# Fitting a helical minibinder to a flagellar chaperone

The site on this flagellar biosynthesis/type III secretory pathway chaperone from Gammaproteobacteria mixes hydrophobic side chains with charged and polar ones. A binder must cover the greasy patches while compensating polar groups for the water they lose.

Target: MNDNKVNALCSHLEQEINWVASLNALLAEEKGLLETRQFKQLEDCASRKQDLSSKLEESAKQRLELINKADQTVADSLKEFLKGCTETEASQINTLNSKLAEVLTLCRKLNTVNGQVIANNLYVRQEIVNTLSGNKASAASVYNSHGNLTSSNENRHHEKA

Starting binder, 63 residues: DEEESLLIYALFRFLLVLYDEADPEEQEEIVEVAREIASGSGSPRFSPYARFFFFQIKLNNIN

A model of the two together, with the target as the first chain:
């Protein structure tokens, strides 16, 4: 087995773990912006999140190219690659892969929390309904099956005098 | 402005919720809606949100 491939694979995994950790910190910052209604700053967060996700996608692509099994699942390609590794190398790769999976799982949870913060905002829910009603019938149909957002007696467009 | 920033963010958050609940045929329609919104606006403000949306659905499929 080429030692350079194992070192490169581990280097990609280590930097991806760090980038996902940075993304998770951004998601925590984003939650605070939503809760304090500092919405102008959401665009800077979005740009920062996009930068990190681009780096993650490129690094993941390069990892897959190292194991050279484009027509198989990532799991199957990694499994074959590990057969050529020493026990020490395989343990190192598996540990880093598990750490990456752990921080990605947290990322998905934090995204869900931020989505829930938005979903509880009646103004936002009404504006989403208005926007989707103009774009796609199927998306609007799925949204309307939840029912409650379209019937809100909300603070929107009524005179409130 | 602040309200527009919130709406752009919320739109792509909501598209992700719909995607996660949809069957494969509906998922394809939601992806096309995301593309149409991102390309049809002419505004670069949608691009980071659309790219992150596509990143998120790729993560779900890779994992």
């Amino acid at each position: 087995m080429n030692d350079n491939k194992v070192n490169a694979l581990c280097s990609h995994l280590e930097q991806e773990i760090n980038w996902v950790a940075s993304l998770n910190a951004l998601l925590a910052e984003e939650k605070g912006l939503l809760e304090t209604r500092q919405f102008k700053q959401l665009e800077d967060c979005a740009s920062r999140k996009q930068d990190l996700s681009s780096k993650l996608e490129e690094s993941a692509k390069q990892r897959l190219e190292l194991i050279n099994k484009a027509d198989q699942t990532v799991a199957d390609s990694l499994k074959e690659f590990l057969k050529g590794c020493t026990e020490t190398e395989a343990s190192q790769i598996n540990t880093l892969n598990s750490k990456l999976a752990e921080v990605l799982t947290l990322c998905r949870k934090l995204n869900t929390v931020n989505g829930q913060v938005i979903a509880n905002n009646l103004y936002v829910r009404q504006e989403i309904v208005n926007t989707l009603s103009g774009n796609k019938a199927s998306a609007a149909s799925v949204y309307n099956s939840h029912g409650n957002l379209t019937s809100s007696n909300e603070n929107r467009h009524h005179e409130k005098a | 402005d602040e309200e527009e920033s919130l709406l752009i963010y919320a739109l792509f958050r909501f598209l992700l919720v719909l995607y996660d609940e949809a069957d494969p045929e509906e998922q394809e329609e939601i992806v096309e809606v995301a593309r149409e919104i991102a390309s049809g606006s002419g505004s670069p403000r949608f691009s980071p949100y659309a790219r992150f949306f596509f990143f998120q659905i790729k993560l779900n499929n890779i994992n």

All structures and shifts in binding here are computed, with no experimental confirmation. Each mutant is compared with the current lead, initially the starting binder.

## L11A

Binder Leu11, in helix 1, rests against target Thr131 and Leu132. What does shortening it do?

Prediction: The mutant is predicted to bind far more weakly. No reliable pose emerges, but alanine probably leaves this patch uncovered.

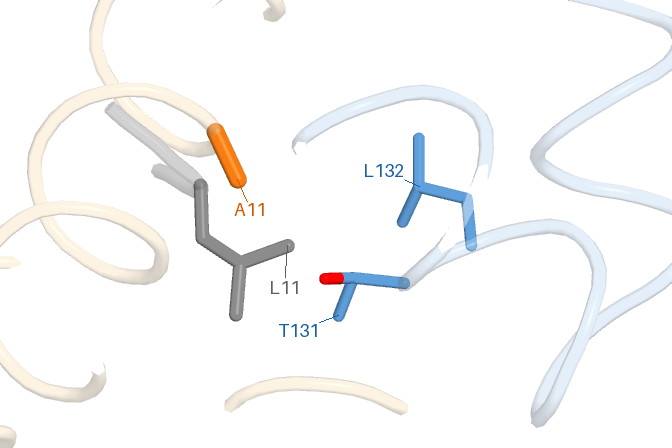
L11A beside target Thr131 and Leu132, with the old side chain gray, the new one orange and target residues blue. The close-ups each come from a single predicted structure, whose polar contacts are dashed; some don't hold up in repeat predictions, and the text doesn't count them.

## Y9T

Binder Tyr9, in helix 1, hydrogen-bonds to target Glu30 and contacts Leu34, Leu42 and Ile118. How does threonine compare?

Prediction: It underperforms in silico, with no dependable pose. Threonine likely lacks the reach to span these partners.

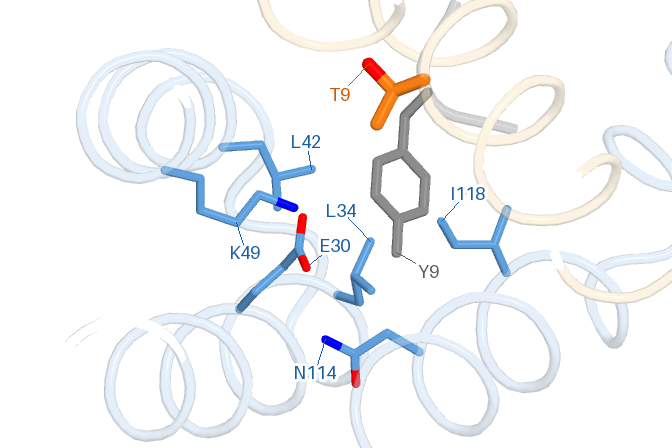
Y9T near target Glu30, Leu34, Leu42 and Ile118.

## Y9N/R45N/L59Y

Besides Tyr9, these swaps replace two helix 3 residues: Arg45, salt-bridged to target Glu43, and Leu59, touching target Leu104. What is the net effect?

Prediction: Modelled binding is about unchanged, and the current lead stays. Asn9 keeps only target Ile118 and the Glu43 bridge disappears, while Tyr59 hydrogen-bonds to target Glu16 and adds packing against Leu56 and Ala60. Gains may offset losses.

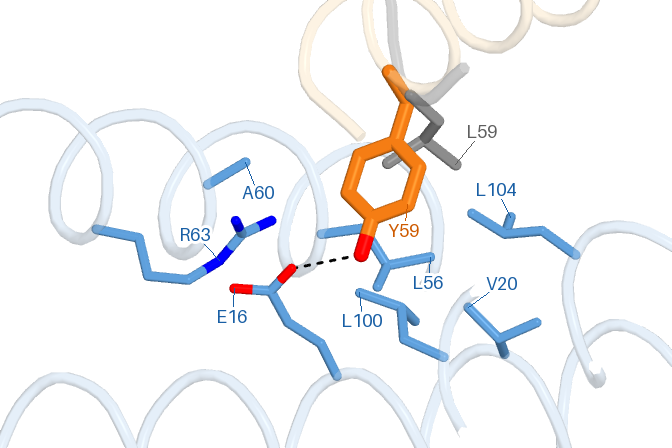
L59Y near target Glu16, Leu56, Ala60 and Leu104, with the old binder overlaid on the new pose.

## S5E/V31E/N60R

Binder Ser5 (helix 1) hydrogen-bonds to target Glu43, Val31 (helix 2) has no stable target partner, and Asn60 (helix 3) grazes target Arg108. What if all become charged?

Prediction: The modelled interface deteriorates sharply, leaving the pose uncertain. Like charges near target Glu43 and Arg108 could repel, though no swap is isolated.

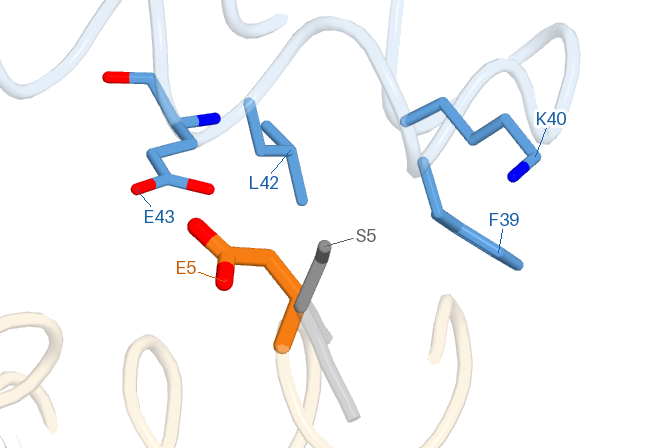
S5E near target Lys40 and Glu43.

## L11I/R45S/K58F

Binder Leu11 covers target Thr131 and Leu132, while Arg45 and Lys58 in helix 3 pair with target Glu43 and Glu57. How do their replacements fare?

Prediction: Together they are predicted to weaken binding. The pose is unresolved; lost salt bridges or altered branching at position 11 could contribute.

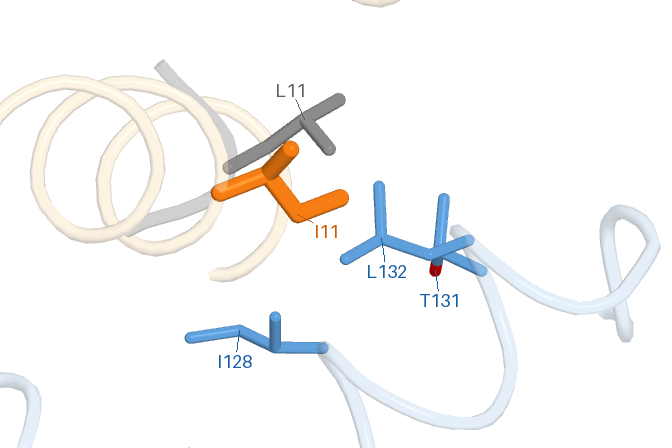
L11I near target Ile128, Thr131 and Leu132.

## E29R

Binder Glu29, in helix 2, only brushes target Ser138. What follows from reversing its charge?

Prediction: The mutant underperforms badly in silico and cannot be placed reliably. So faint an original contact does not explain this.

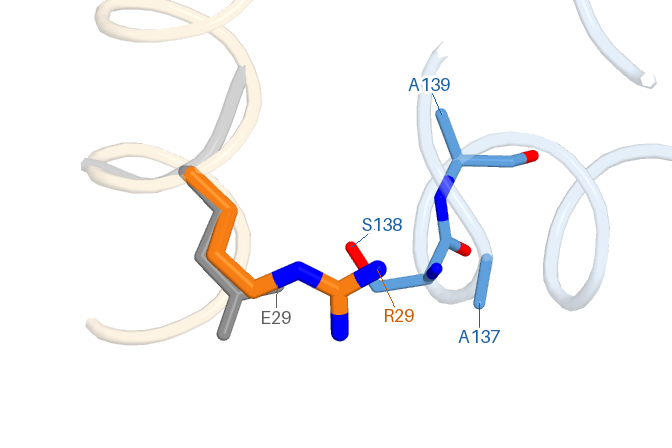
E29R near target Ala137, Ser138 and Ala139, with the mutant overlaid on the earlier pose.

## E29L/I37R/Y49A

In helix 2, binder Glu29 and Ile37 skim target Ser138 and Asn135; in helix 3, Tyr49 lies against target Glu43 and Ala46. What does swapping all three do?

Prediction: Much weaker binding is predicted, without a trustworthy pose. Losing the tyrosine's packing is one possible cause.

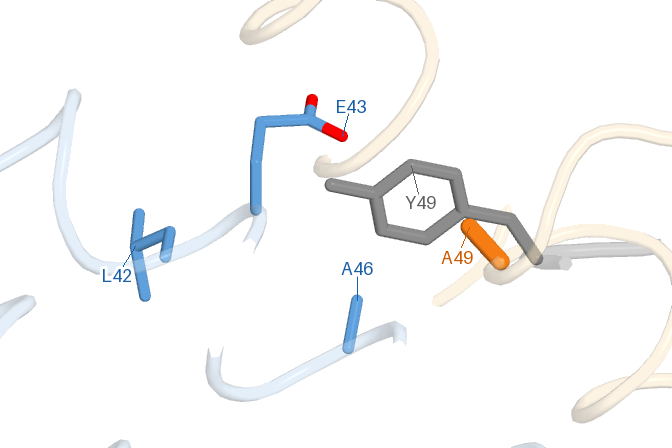
Y49A near target Leu42, Glu43 and Ala46.

## F46Y

Binder Phe46, in helix 3, makes no lasting target contact. Does adding a hydroxyl matter?

Prediction: The mutant outperforms in silico and becomes the current lead. Tyr46 also stays off the target, but binder Glu26 now hydrogen-bonds to target His146, and binder Ile30 meets target Val142. The effect appears indirect.

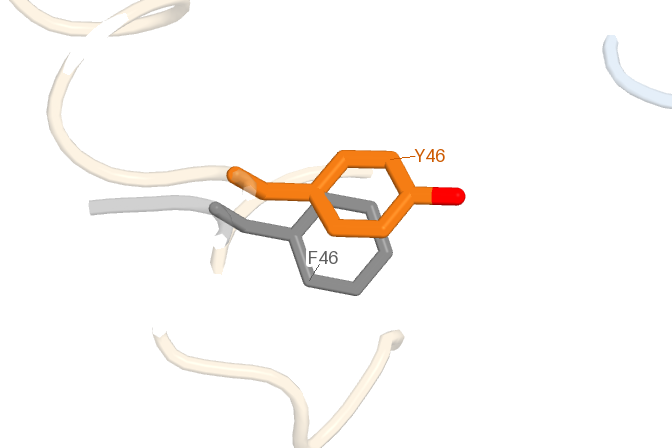
F46Y, with no target residue near enough to draw.

## Y9K/R13M/L18F

Along helix 1, binder Tyr9 hydrogen-bonds to target Glu30, Arg13 bonds to the backbone of target Asn111, and Leu18 touches target Tyr143. How does this combination compare?

Prediction: It is predicted to bind far more weakly, and its placement is unclear. Methionine cannot donate arginine's hydrogen bond and lysine lacks tyrosine's ring, so either loss may contribute.

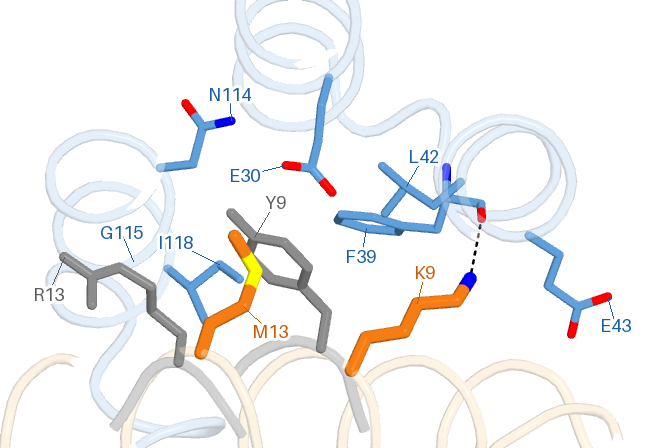
Y9K and R13M near target Glu30, Gly115 and Ile118.

## N60S

Binder Asn60 has no persistent target contact in the current lead. What does the smaller serine do?

Prediction: The swap is predicted to strengthen binding and is kept. Ser60 has no target partner either. Binder Gln56 gains a backbone hydrogen bond with target Arg108, while binder Glu26 loses target His146. These shifts offer no clear explanation.

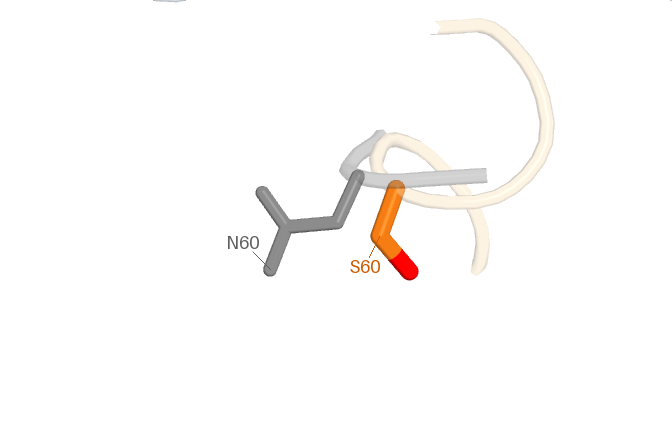
N60S, with no target residue within drawing range.

## L7R

Binder Leu7, in helix 1, sits against target Tyr123, Val124 and Glu127. How does arginine fare here?

Prediction: The modelled interface deteriorates greatly, with no settled pose. Leucine's hydrophobic packing may matter in this particular lead.

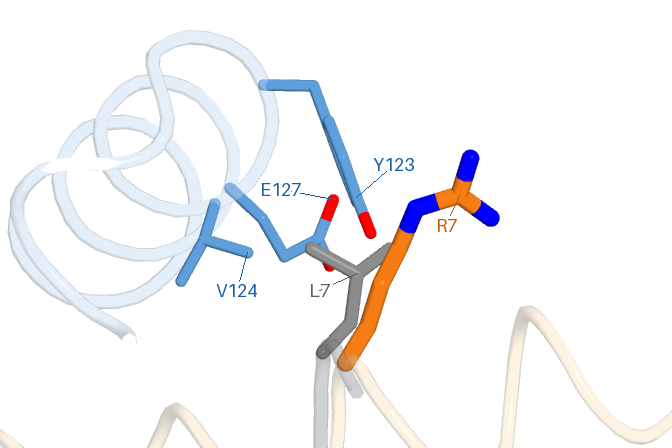
L7R near target Tyr123, Val124 and Glu127.

## R13Q/V33L

Binder Arg13 hydrogen-bonds to the target backbone at Asn111 and Thr112; Val33, in helix 2, contacts target Lys136 and Ala139. What do glutamine and leucine change?

Prediction: The mutant is predicted to bind more tightly and becomes the current lead. Gln13 bonds to both backbone and side chain of target Asn111, Leu33 retains target Ala139, and binder Leu7 leaves target Tyr123. Amide pairing may help, although neither swap is tested alone.

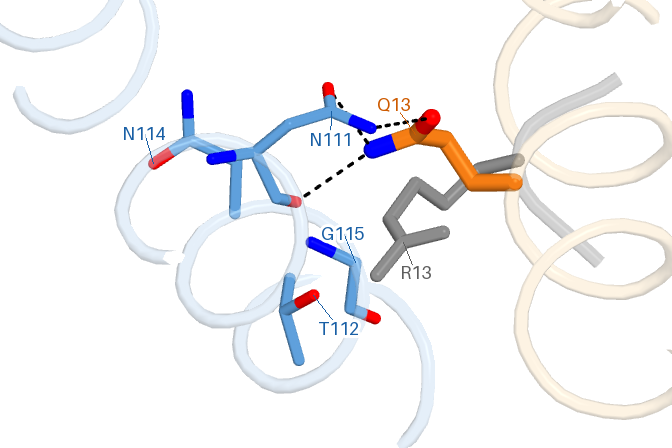
R13Q near target Asn111, Thr112 and Gly115.

## S5H/Q13T/L59I

Binder Ser5 and Gln13 hydrogen-bond to target Glu43 and Asn111 respectively, and Leu59 now leans on target Arg108. What happens when all three change?

Prediction: The mutant underperforms by a wide margin in silico. His5 and Thr13 touch the target without those hydrogen bonds, Ile59 meets target Leu104 and Cys107, and binder Arg45 loses its salt bridge. The polar losses plausibly outweigh the new packing.

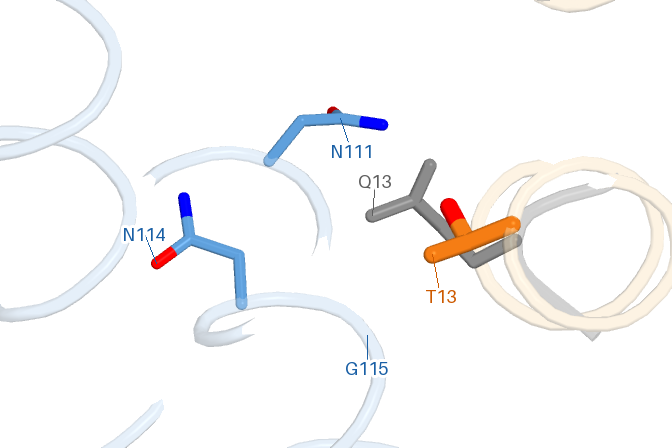
Q13T near target Asn111, Asn114 and Gly115.

## L6W/L16Y

In helix 1, binder Leu6 nestles among target Phe39, Leu42, Ile118 and Val124, while Leu16 grazes target Arg108 and Asn111. What do aromatic rings do here?

Prediction: They are predicted to weaken binding greatly. Trp6 loses target Ile118, and Tyr16 meets target Asn111 and Thr112. Binder Gln13 loses its bond to the target backbone, and Arg45 its salt bridge. The added bulk may displace the helix.

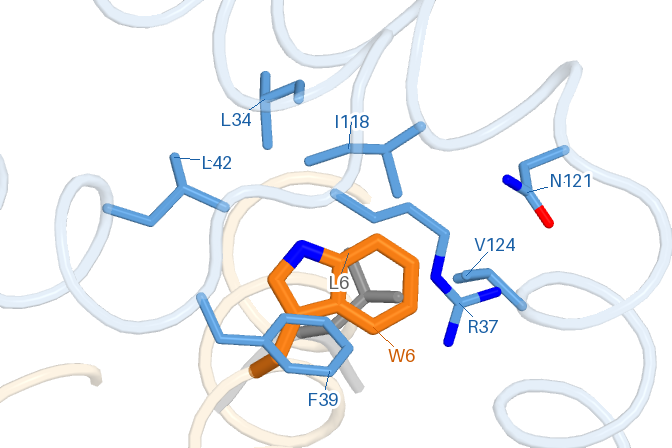
L6W among target Phe39, Leu42, Ile118 and Val124.

## L7R with Gln13 and Leu33 present

Binder Leu7 now contacts only target Glu127. What does arginine do in this setting?

Prediction: Computed binding is about level, and the swap is not kept. Arg7 skims target Glu127 and Thr131, and binder Glu3 gains a hydrogen bond to target Tyr123. Leucine perhaps has less packing to lose here.

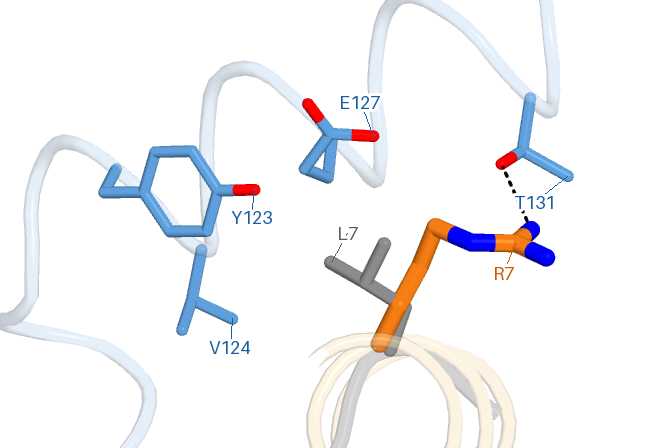
L7R near target Tyr123, Glu127 and Thr131.

## S5I/L7R/V17K

Binder Ser5 hydrogen-bonds to target Glu43, Leu7 touches target Glu127, and Val17, also in helix 1, has no regular target partner. How do these swaps combine?

Prediction: The modelled interface improves, and all three are carried forward. Ile5 lies against target Lys40, Leu42 and Glu43; Arg7 contacts target Glu127 and hydrogen-bonds to Thr131; Lys17 stays unengaged. Broader packing and the new bond may repay the loss of serine's, but credit cannot be divided.

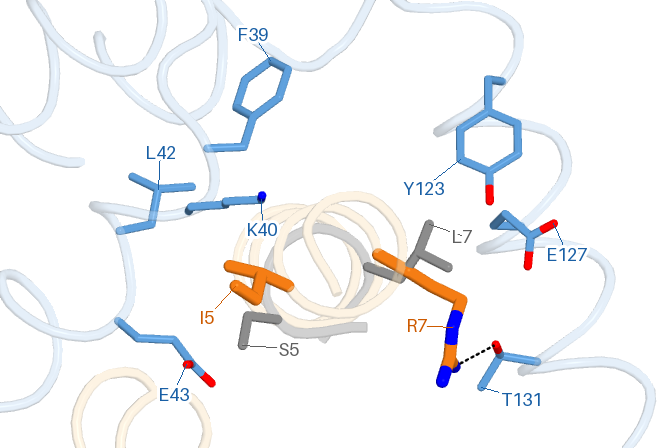
S5I and L7R near target Lys40, Leu42, Glu43, Glu127 and Thr131.

## E2G/Q13N

Binder Glu2, early in helix 1, rests on target Phe39 and Lys40, and Gln13 bonds to target Asn111. What does shortening both do?

Prediction: The mutant is predicted to bind more weakly. Gly2 hardly reaches target Phe39, and Asn13 keeps target Gly115 but loses Asn111. Asparagine is probably too short, and glycine may also loosen the helix.

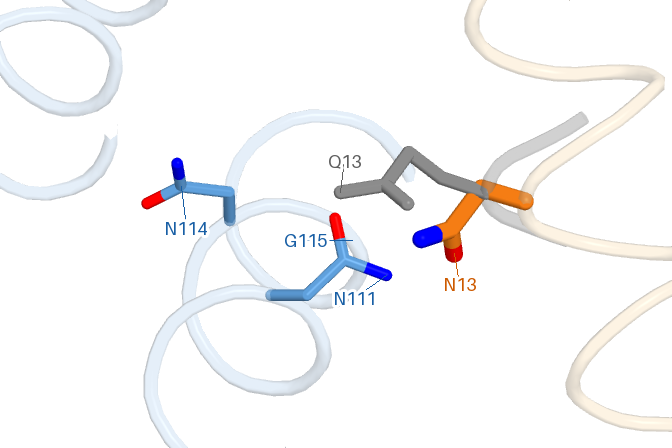
Q13N near target Asn111, Asn114 and Gly115.

## S5I/L7R/R13Q/V17K/V33L/F46Y/N60S

The best design carries these swaps. It far outperforms the starting binder in silico, and its interface is modelled with confidence.

Final binder: DEEEILRIYALFQFLLKLYDEADPEEQEEIVELAREIASGSGSPRYSPYARFFFFQIKLSNIN

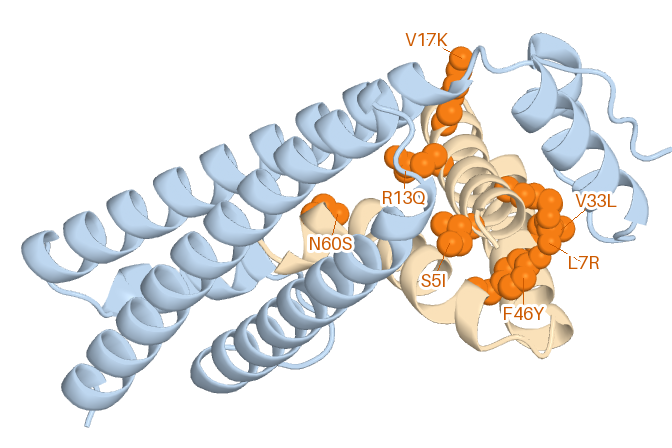
The final complex, with the target pale blue, the binder pale orange and side chains changed from the start as orange spheres.

## What this target wants

The predictions favor an interface carried by binder helices 1 and 3. On helix 1, they favor Leu6 and Tyr9 in the hydrophobic patch around target Ile118, with the tyrosine hydroxyl reaching target Glu30, and leucine at position 11 against target Thr131. Position 13 appears to need a hydrogen-bonding side chain long enough to reach target Asn111. Ile5 and Arg7 are supported only as part of a combination.

On helix 3, binder Phe52 and Phe55 cover target Leu23, though neither is varied, and Arg45 pairs with target Glu43. Binder Tyr46 and Ser60 are favored despite lacking direct contacts.

The predictions disfavor alanine at binder position 11, threonine at 9 and arginine at 29. Combined swaps also argue, less firmly, against short side chains at 13, bulky rings at 6 and 16, and placing like charges near target Glu43 and Arg108.